# Fitting an antibody to a diguanylate cyclase domain

How does a protein grip a surface that is oily in one place and charged just beside it? Covering hydrophobic groups is favorable, but burying a charge is costly unless a partner replaces the water it loses. This is the problem posed by our target, a diguanylate cyclase domain-containing protein from Gammaproteobacteria, whose site mixes phenylalanines, acids, arginines and a glycine-rich turn.

Target sequence, possibly a single domain of the protein: AHDSLTGLPNRVTFNELLDQSIKLARRDQSKCAVLFIDLDRFKIINDSLGHAAGDLLLVETSRRLRACLAESDVVARFGGDEFVVILN

Starting antibody Fv: VH: QVQLVQSGAEVKKPGSSVKVSCKASGGSVKDGLSRTSWVRQAPGQGLEWMGGIFPYNGTANYAQKFQGRVTITADESTSTAYMELSSLRSEDTAVYYCARNIFSGVMAVWGQGTTVTVSS VL: DIQMTQSPSSVSTSVGDRVTITCRASQDINDFLAWYQQKPGKAPKLLIYDADTLQSGVPSRFSGSGSGTDFTLTISTLQPEDFATYYCQQDDSKPWTFGGGTKVDIK

This is the structural model for those sequences.
Amino acid sequence: AHDSLTGLPNRVTFNELLDQSIKLARRDQSKCAVLFIDLDRFKIINDSLGHAAGDLLLVETSRRLRACLAESDVVARFGGDEFVVILN
Amino acid sequence: QVQLVQSGAEVKKPGSSVKVSCKASGGSVKDGLSRTSWVRQAPGQGLEWMGGIFPYNGTANYAQKFQGRVTITADESTSTAYMELSSLRSEDTAVYYCARNIFSGVMAVWGQGTTVTVSS
Amino acid sequence: DIQMTQSPSSVSTSVGDRVTITCRASQDINDFLAWYQQKPGKAPKLLIYDADTLQSGVPSRFSGSGSGTDFTLTISTLQPEDFATYYCQQDDSKPWTFGGGTKVDIK
């Protein structure tokens, strides 16, 4: 249920959490927001500094995103160079 | 269950442009957050991702090969995405597909395809 | 760009056979690998994503494995409706790229 590199929920788990957030927002007549985050120039990092450097960037990005969010918020890896966030 | 229906086949001359539409129906709120991708397939050839767009805010990404010739747009009010390819050449003859992604680049639902033939 | 190399390019086989198709990425793509089936005149159909996760509605005779650079699609007991062309695709890094395809034909 978690991405092995970053420790974030995997993208299947994200879909389940999004369904839950939509249900709660509908029940409470409130809103949630979904942000899609694309790492600019990630390919360049991999090509010039190697895949290991790209992996370190992904790990650090995930750490910083989690640090910026409330416990009720969700961050997940959506693809190799993309993250997605649910703000509740 | 979202369904994607594309515009009909086109025959074009070299140097002209083509605009293919992709209308979505039957999708959920969650489906509305999903990227729509454009993929082409030349006769007897494999698949090639051209780019994609998030319909809700119009943010588009393009494969570098098509940067400058392709424009992908969306009209959220009609649930329709568009792909326009300019300066057509004979090697642009292909079937053009739209697809709705479920993740970054995983294409779960596909339109029926639009055949574009470029000939003089 | 990440190059995706499929093998074999074609295979002639019989109903009931086990079919194995491989896909190699030019760099580590973790498990961000999907498999599609395409029949003549039709759009591709998603079979598997994240290397080994079966899409809803896809028969269990299809399975995927692998991570990193080497991936495999297996059809355990080929059925008549499985004669098609199969494509792998990575979604690790844009542009998202497909393998060249493997045509599975009747022997």

All structures and outcomes here are computed predictions, and real binding may differ. Numbering runs sequentially along each chain rather than by an antibody scheme. Binder residues are labelled VH or VL, and the others belong to the target. Each step is made on, and compared with, the best design so far, called the template.

## Step 1: VL S93->R

Q: After VL S93->R, does the binder hold the target more or less tightly?

A: More tightly, the prediction says. The serine in CDR-L3 only grazes D81. Arginine reaches farther, packing against F42 and H51, hydrogen bonding to N46 and forming a salt bridge with D55. VL Q27 also gains contact with H51. A long stalk with a charged tip seems to suit this mixed patch, despite the like charge of R77 nearby. This becomes the template.

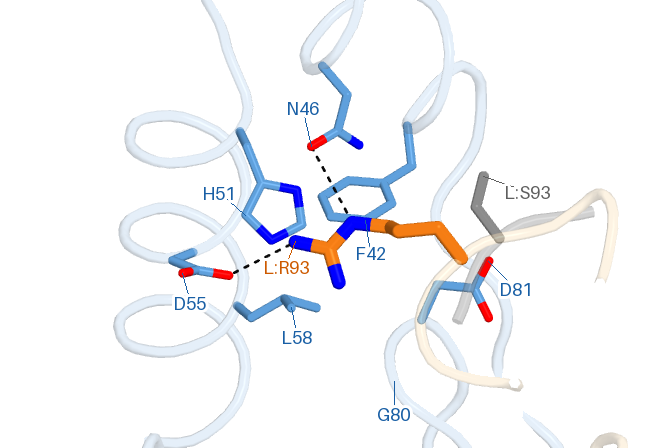
VL S93->R near target F42, N46, H51 and D55, with the old side chain gray, the new one orange and target residues blue. In every panel, a dashed line is a polar contact in that particular model; only those that persist from model to model count as bonds in the text.

## Step 2: VH L33->A/VH R35->A/VL Y49->N

Q: Is the interaction likely to be reinforced by these three substitutions?

A: No, it is predicted to be badly undermined, and the variant has no reliable placement on the target. In the template, VH L33 rests on F36, VH R35 pairs with E82, and the framework residue VL Y49 brushes V12. Alanines can supply neither the bulk nor the charge, a plausible cause, though we cannot divide the blame. The template stays.

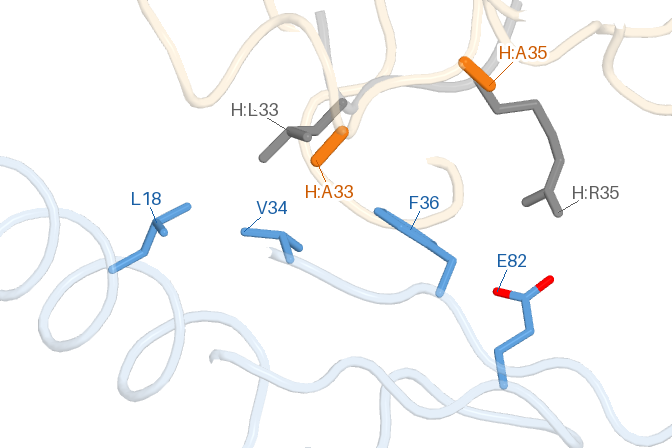
VH L33->A/VH R35->A with target L18, V34, F36 and E82.

## Step 3: VL R93->Y

Q: True or false: the VL R93->Y variant binds less tightly than the template.

A: True, in the model. Tyrosine still packs against F42 and H51 and lies along N46, but the salt bridge to D55 and the hydrogen bond to N46 disappear. Packing alone apparently cannot replace those polar bonds, so we keep arginine.

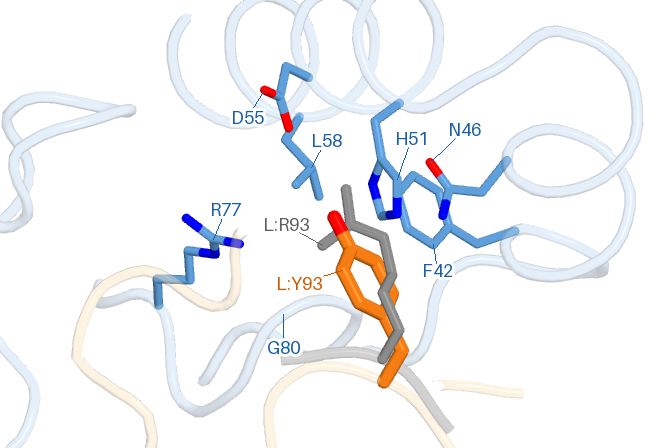
VL R93->Y among target F42, N46, H51 and D55.

## Step 4: VH R35->K/VL R93->W/VL K94->Y

Q: Could this trio weaken the interaction?

A: Yes, it likely weakens it severely, and no trustworthy complex emerges. All three original residues form salt bridges: VH R35 with E82, VL R93 with D55, and VL K94 with D38, D81 and E82. Lysine keeps the first charge, but the aromatics remove the others, perhaps leaving acids without partners. No single substitution is isolated, and none is kept.

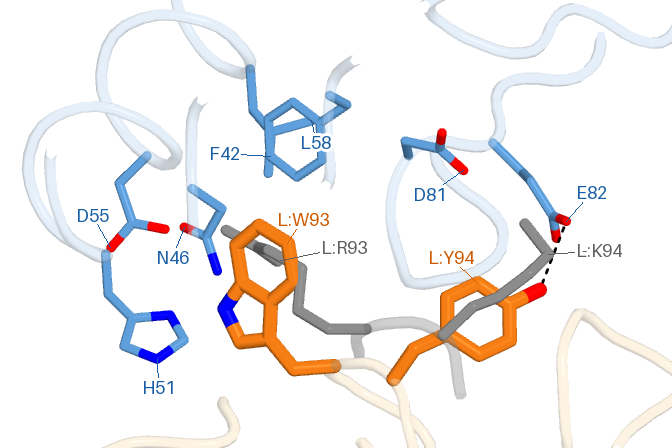
VL R93->W/VL K94->Y near target F42, H51, D55, D81 and E82.

## Step 5: VH N61->S/VL D50->T/VL D91->Y

Q: With these substitutions, is the target held more or less firmly?

A: Far less firmly, by prediction, with the binding mode left uncertain. VH N61 hardly meets D38, whereas VL D50 and VL D91 both form salt bridges with the helical residue R11. Removing both acids is the natural suspect, although the three changes come together. We retain the template.

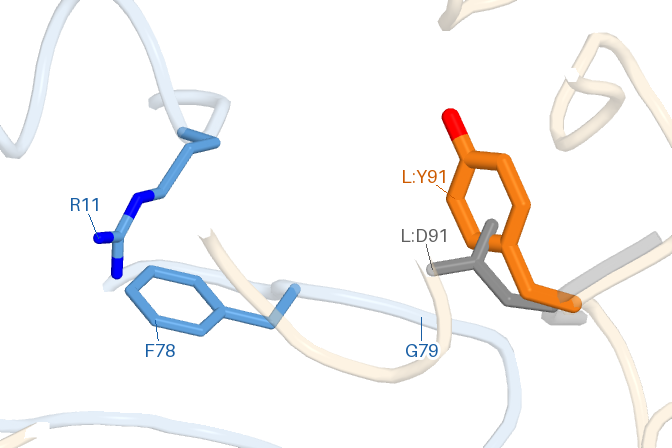
VL D91->Y beside target R11, F78 and G79.

## Step 6: VH F54->K

Q: Is VH F54->K likely to reinforce the interaction?

A: Yes, the model expects so. In CDR-H2, lysine packs against F36 as phenylalanine does, presumably using its hydrocarbon stalk. Elsewhere, VL D92 gains backbone hydrogen bonds involving R77 and G80, while a few other contacts fade. A positive charge may suit the acidic neighborhood, but lysine shows no salt bridge at this step, so the contacts do not fully explain the gain. This is the new template.

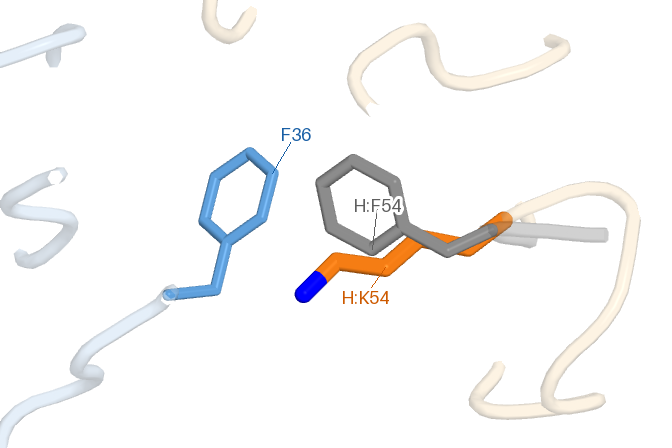
VH F54->K next to target F36.

## Step 7: VH K54->R/VH S104->Y/VL P95->Y

Q: True or false: this triple variant binds less tightly than the template.

A: False; predicted binding is roughly equal. VH R54 stays on F36 and adds a salt bridge to E82, and VL Y95 packs against K43, which proline scarcely reaches. VH Y104 spreads over the F78 to E82 turn and bonds to D81, but gives up serine's backbone pairing with F78. Gains and losses may cancel, and the template is unchanged.

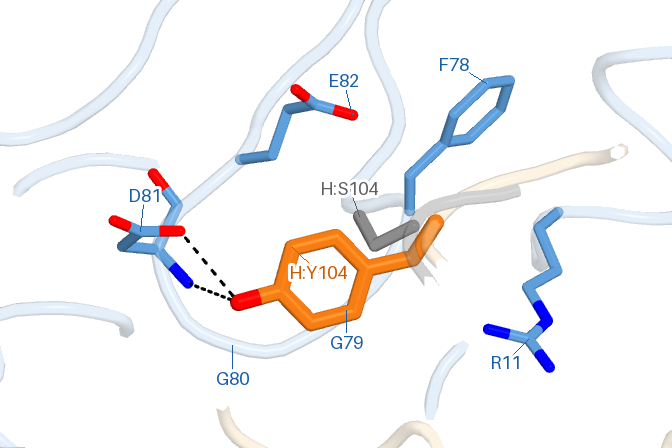
VH S104->Y with target R11 and the stretch from F78 to E82.

## Step 8: VL N30->D

Q: Could VL N30->D weaken the interaction?

A: Yes, weaker binding is predicted. Both side chains hydrogen bond to S4 from CDR-L1, but aspartate puts a negative charge close to D3. With shape and hydrogen bond preserved, repulsion is the likely explanation. Asparagine stays.

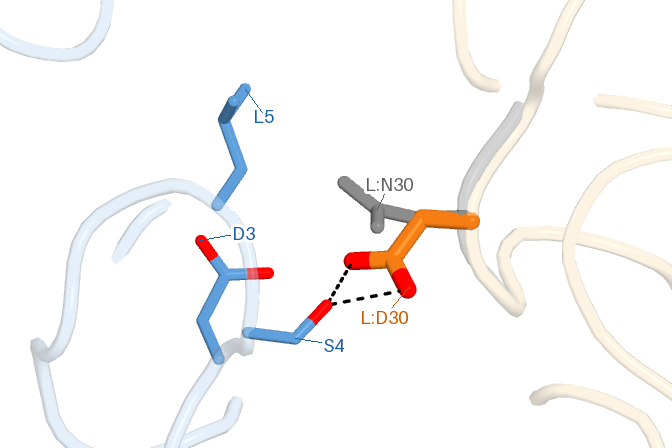
VL N30->D beside target D3, S4 and L5.

## Step 9: VH S104->A

Q: After VH S104->A, is binding tighter or looser?

A: Apparently neither; computed binding is about the same. Alanine loses the hydroxyl's hydrogen bonds, including the one to E82, yet keeps the backbone pairing with F78 and the packing on G79. The hydroxyl therefore seems dispensable at this CDR-H3 position. With no clear gain, the template keeps serine.

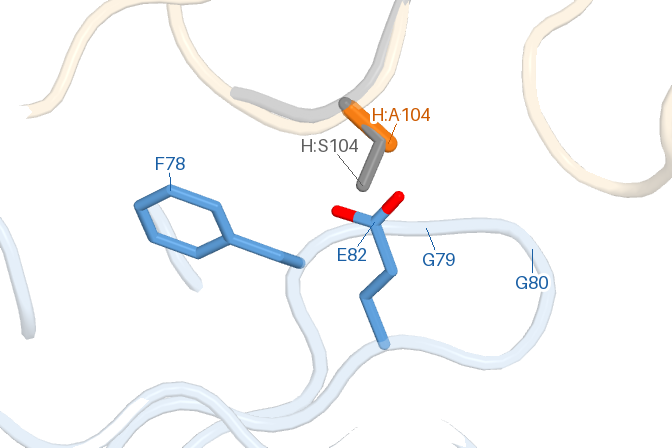
VH S104->A against target F78, G79, G80 and E82.

## Step 10: VL W96->N

Q: Is VL W96->N likely to reinforce the interaction?

A: No, the model expects it to suffer. Tryptophan lies against G80, where the absence of a side chain lets a broad ring approach the backbone. Asparagine makes no lasting contact, and VH S104 loses hydrogen bonds to the backbone of F78 and G79. The ring may support its neighbors as well as cover the turn, and we keep it.

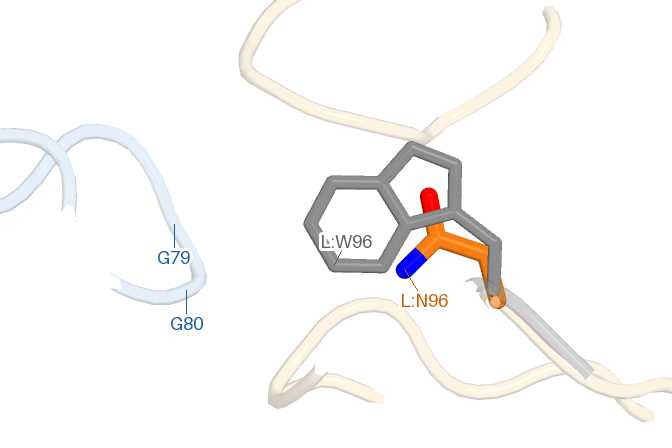
VL W96->N near target G79 and G80.

## Step 11: VH S104->A/VL D31->S/VL F32->L

Q: True or false: this variant binds less tightly than the template.

A: False; it is predicted to bind more tightly. VH A104 again pairs with the backbone of F78. Neither residue at VL 31 steadily touches the target, and VL L32 only skims R11, R77 and G79, where phenylalanine packs. These contacts do not explain the improvement. Since VH S104->A alone changes little, the CDR-L1 substitutions may be responsible, but neither is tested separately. All three enter the template.

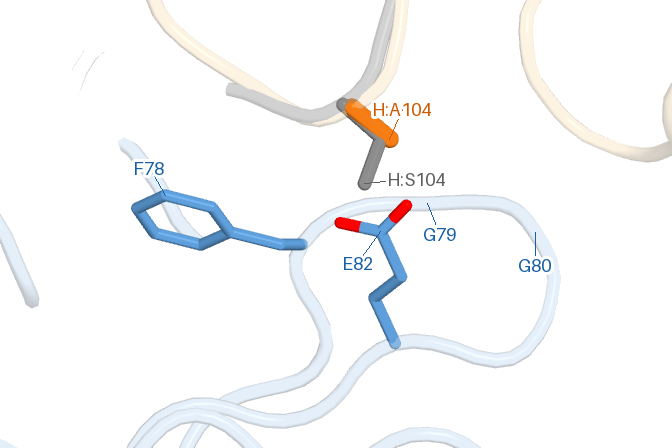
VH S104->A with target F78, G79, G80 and E82.

## Step 12: VL R93->S

Q: Could VL R93->S weaken the interaction?

A: Yes, and the predicted loss is large. Serine just reaches N46, abandoning the packing on F42 and H51, the hydrogen bonds and the salt bridge to D55. Distant contacts go too, including VH F103 on N15 and VL Y49 on V12, which suggests that arginine helps seat the whole antibody. It remains in the template.

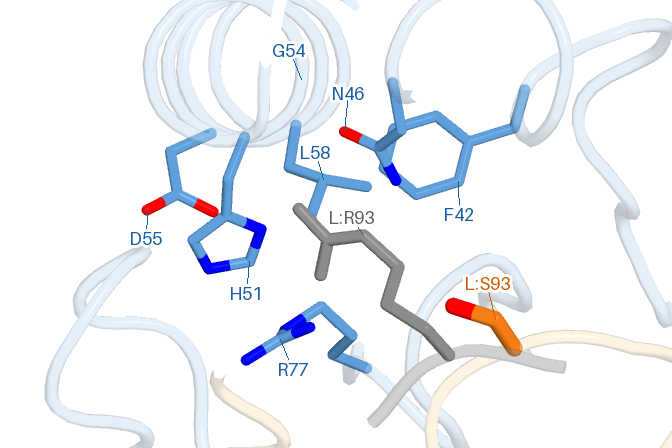
VL R93->S amid target F42, N46, H51 and D55.

## Step 13: VH T59->I

Q: After VH T59->I, does the binder grip more or less strongly?

A: Neither, it seems; the prediction hardly moves. Threonine and isoleucine both lack steady target contact at this CDR-H2 position, so the added hydrophobic surface probably has nothing to cover. The substitution is not carried forward.

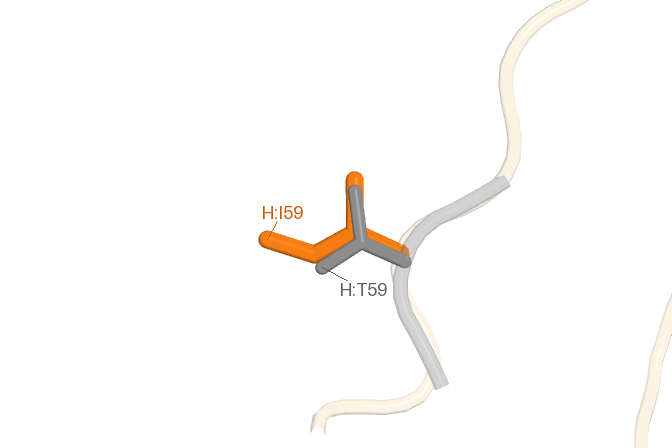
VH T59->I, with no target residue near enough to draw.

## Step 14: VH V106->R/VL N30->I/VL D91->E

Q: Are these three substitutions likely to reinforce the interaction?

A: No, predicted binding falls sharply, and the model cannot settle on a complex. In the template, VH V106 lies at the edge of R11, and VL N30 lightly touches S4 and L5. VL D91 forms a salt bridge with R11 and pairs with the backbone of G80. A new arginine might repel R11, and the longer glutamate might fit poorly, but these remain guesses. The template stands.

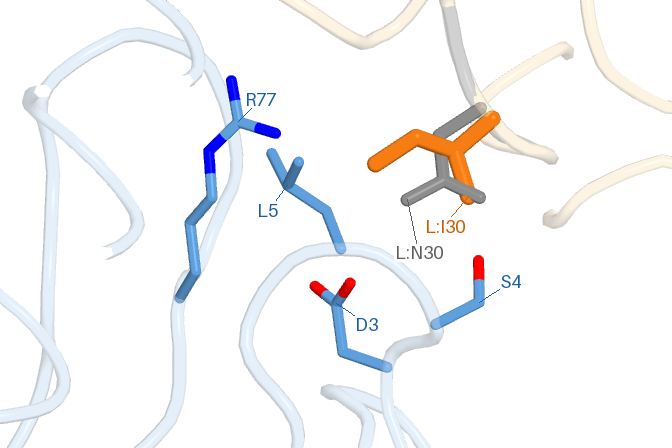
VL N30->I, with the variant overlaid on the earlier design's pose, near target D3, S4, L5 and R77.

## Step 15: VL R93->L

Q: True or false: the VL R93->L variant binds less tightly than the template.

A: True, and by a wide predicted margin. Leucine still packs on F42 and now meets G80 and D81, but loses N46, H51 and D55. Like serine and tyrosine, it cannot offer a positive tip to D55, which supports the idea that this position needs both reach and charge. Arginine is retained.

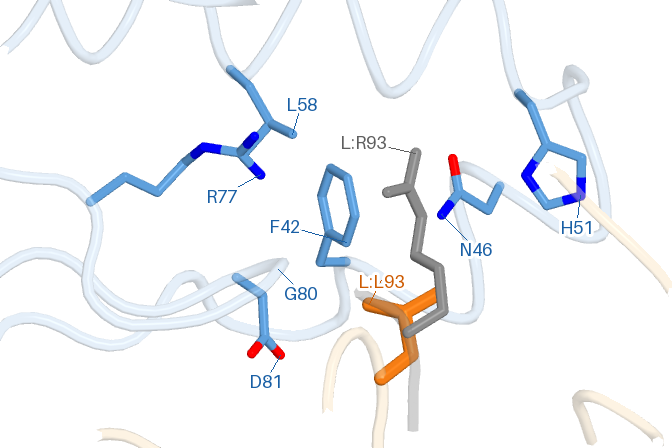
VL R93->L near target F42, N46, H51, G80 and D81.

## Step 16: VH F103->R

Q: Could VH F103->R weaken the interaction?

A: Yes, it is expected to weaken it greatly, leaving no dependable pose. The phenylalanine in CDR-H3 nestles among R11, V12, N15 and F78. Arginine probably fills that space poorly while bringing a like charge to R11. We keep phenylalanine.

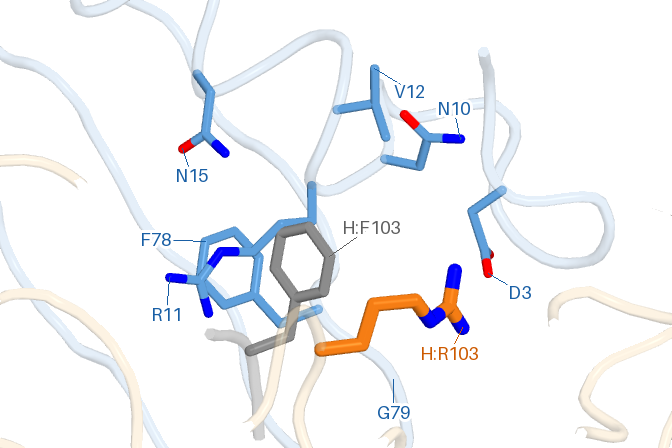
VH F103->R among target R11, V12, N15 and F78.

## The resulting design

The best design is the template from step 11, carrying VH F54->K/VH S104->A/VL D31->S/VL F32->L/VL S93->R. It is predicted to bind far better than the start, with moderate confidence in the modelled interface.

Its sequence: VH: QVQLVQSGAEVKKPGSSVKVSCKASGGSVKDGLSRTSWVRQAPGQGLEWMGGIKPYNGTANYAQKFQGRVTITADESTSTAYMELSSLRSEDTAVYYCARNIFAGVMAVWGQGTTVTVSS VL: DIQMTQSPSSVSTSVGDRVTITCRASQDINSLLAWYQQKPGKAPKLLIYDADTLQSGVPSRFSGSGSGTDFTLTISTLQPEDFATYYCQQDDRKPWTFGGGTKVDIK

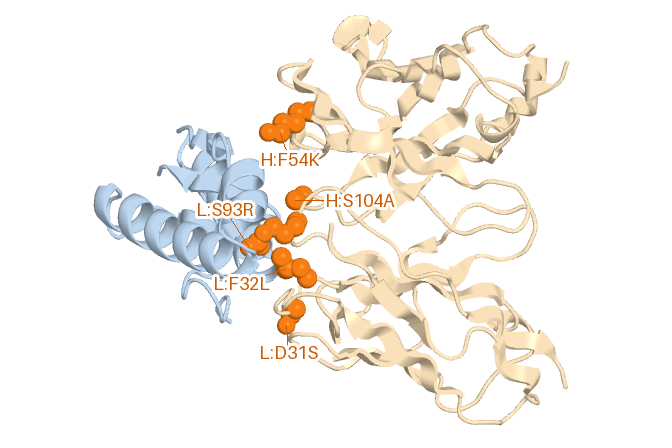
The whole final complex, with the target pale blue, the binder pale orange and side chains that differ from the start as orange spheres.

## What this target wants from a binder

The predictions favor a long, positive side chain at VL 93, where arginine crosses F42 and H51 to reach N46 and D55. They also favor aromatics at VH 103, between R11, V12 and F78, and at VL 96, over G80. At VH 54 they prefer lysine to phenylalanine, and in the final model it pairs with D38. Alanine suffices at VH 104, keeping the backbone bond to F78.

Other charge pairs look worth preserving, although they are altered only in combinations: VL D50 and VL D91 with R11, and VH R35 and VL K94 with E82. The same caution applies to VH L33 on F36.

The predictions argue against an uncharged VL 93, a small polar residue at VL 96, an acid at VL 30 beside D3, and arginine at VH 103 beside R11. Overall, they favor covering the target's hydrophobic groups and glycine turn while meeting its charges with opposite ones.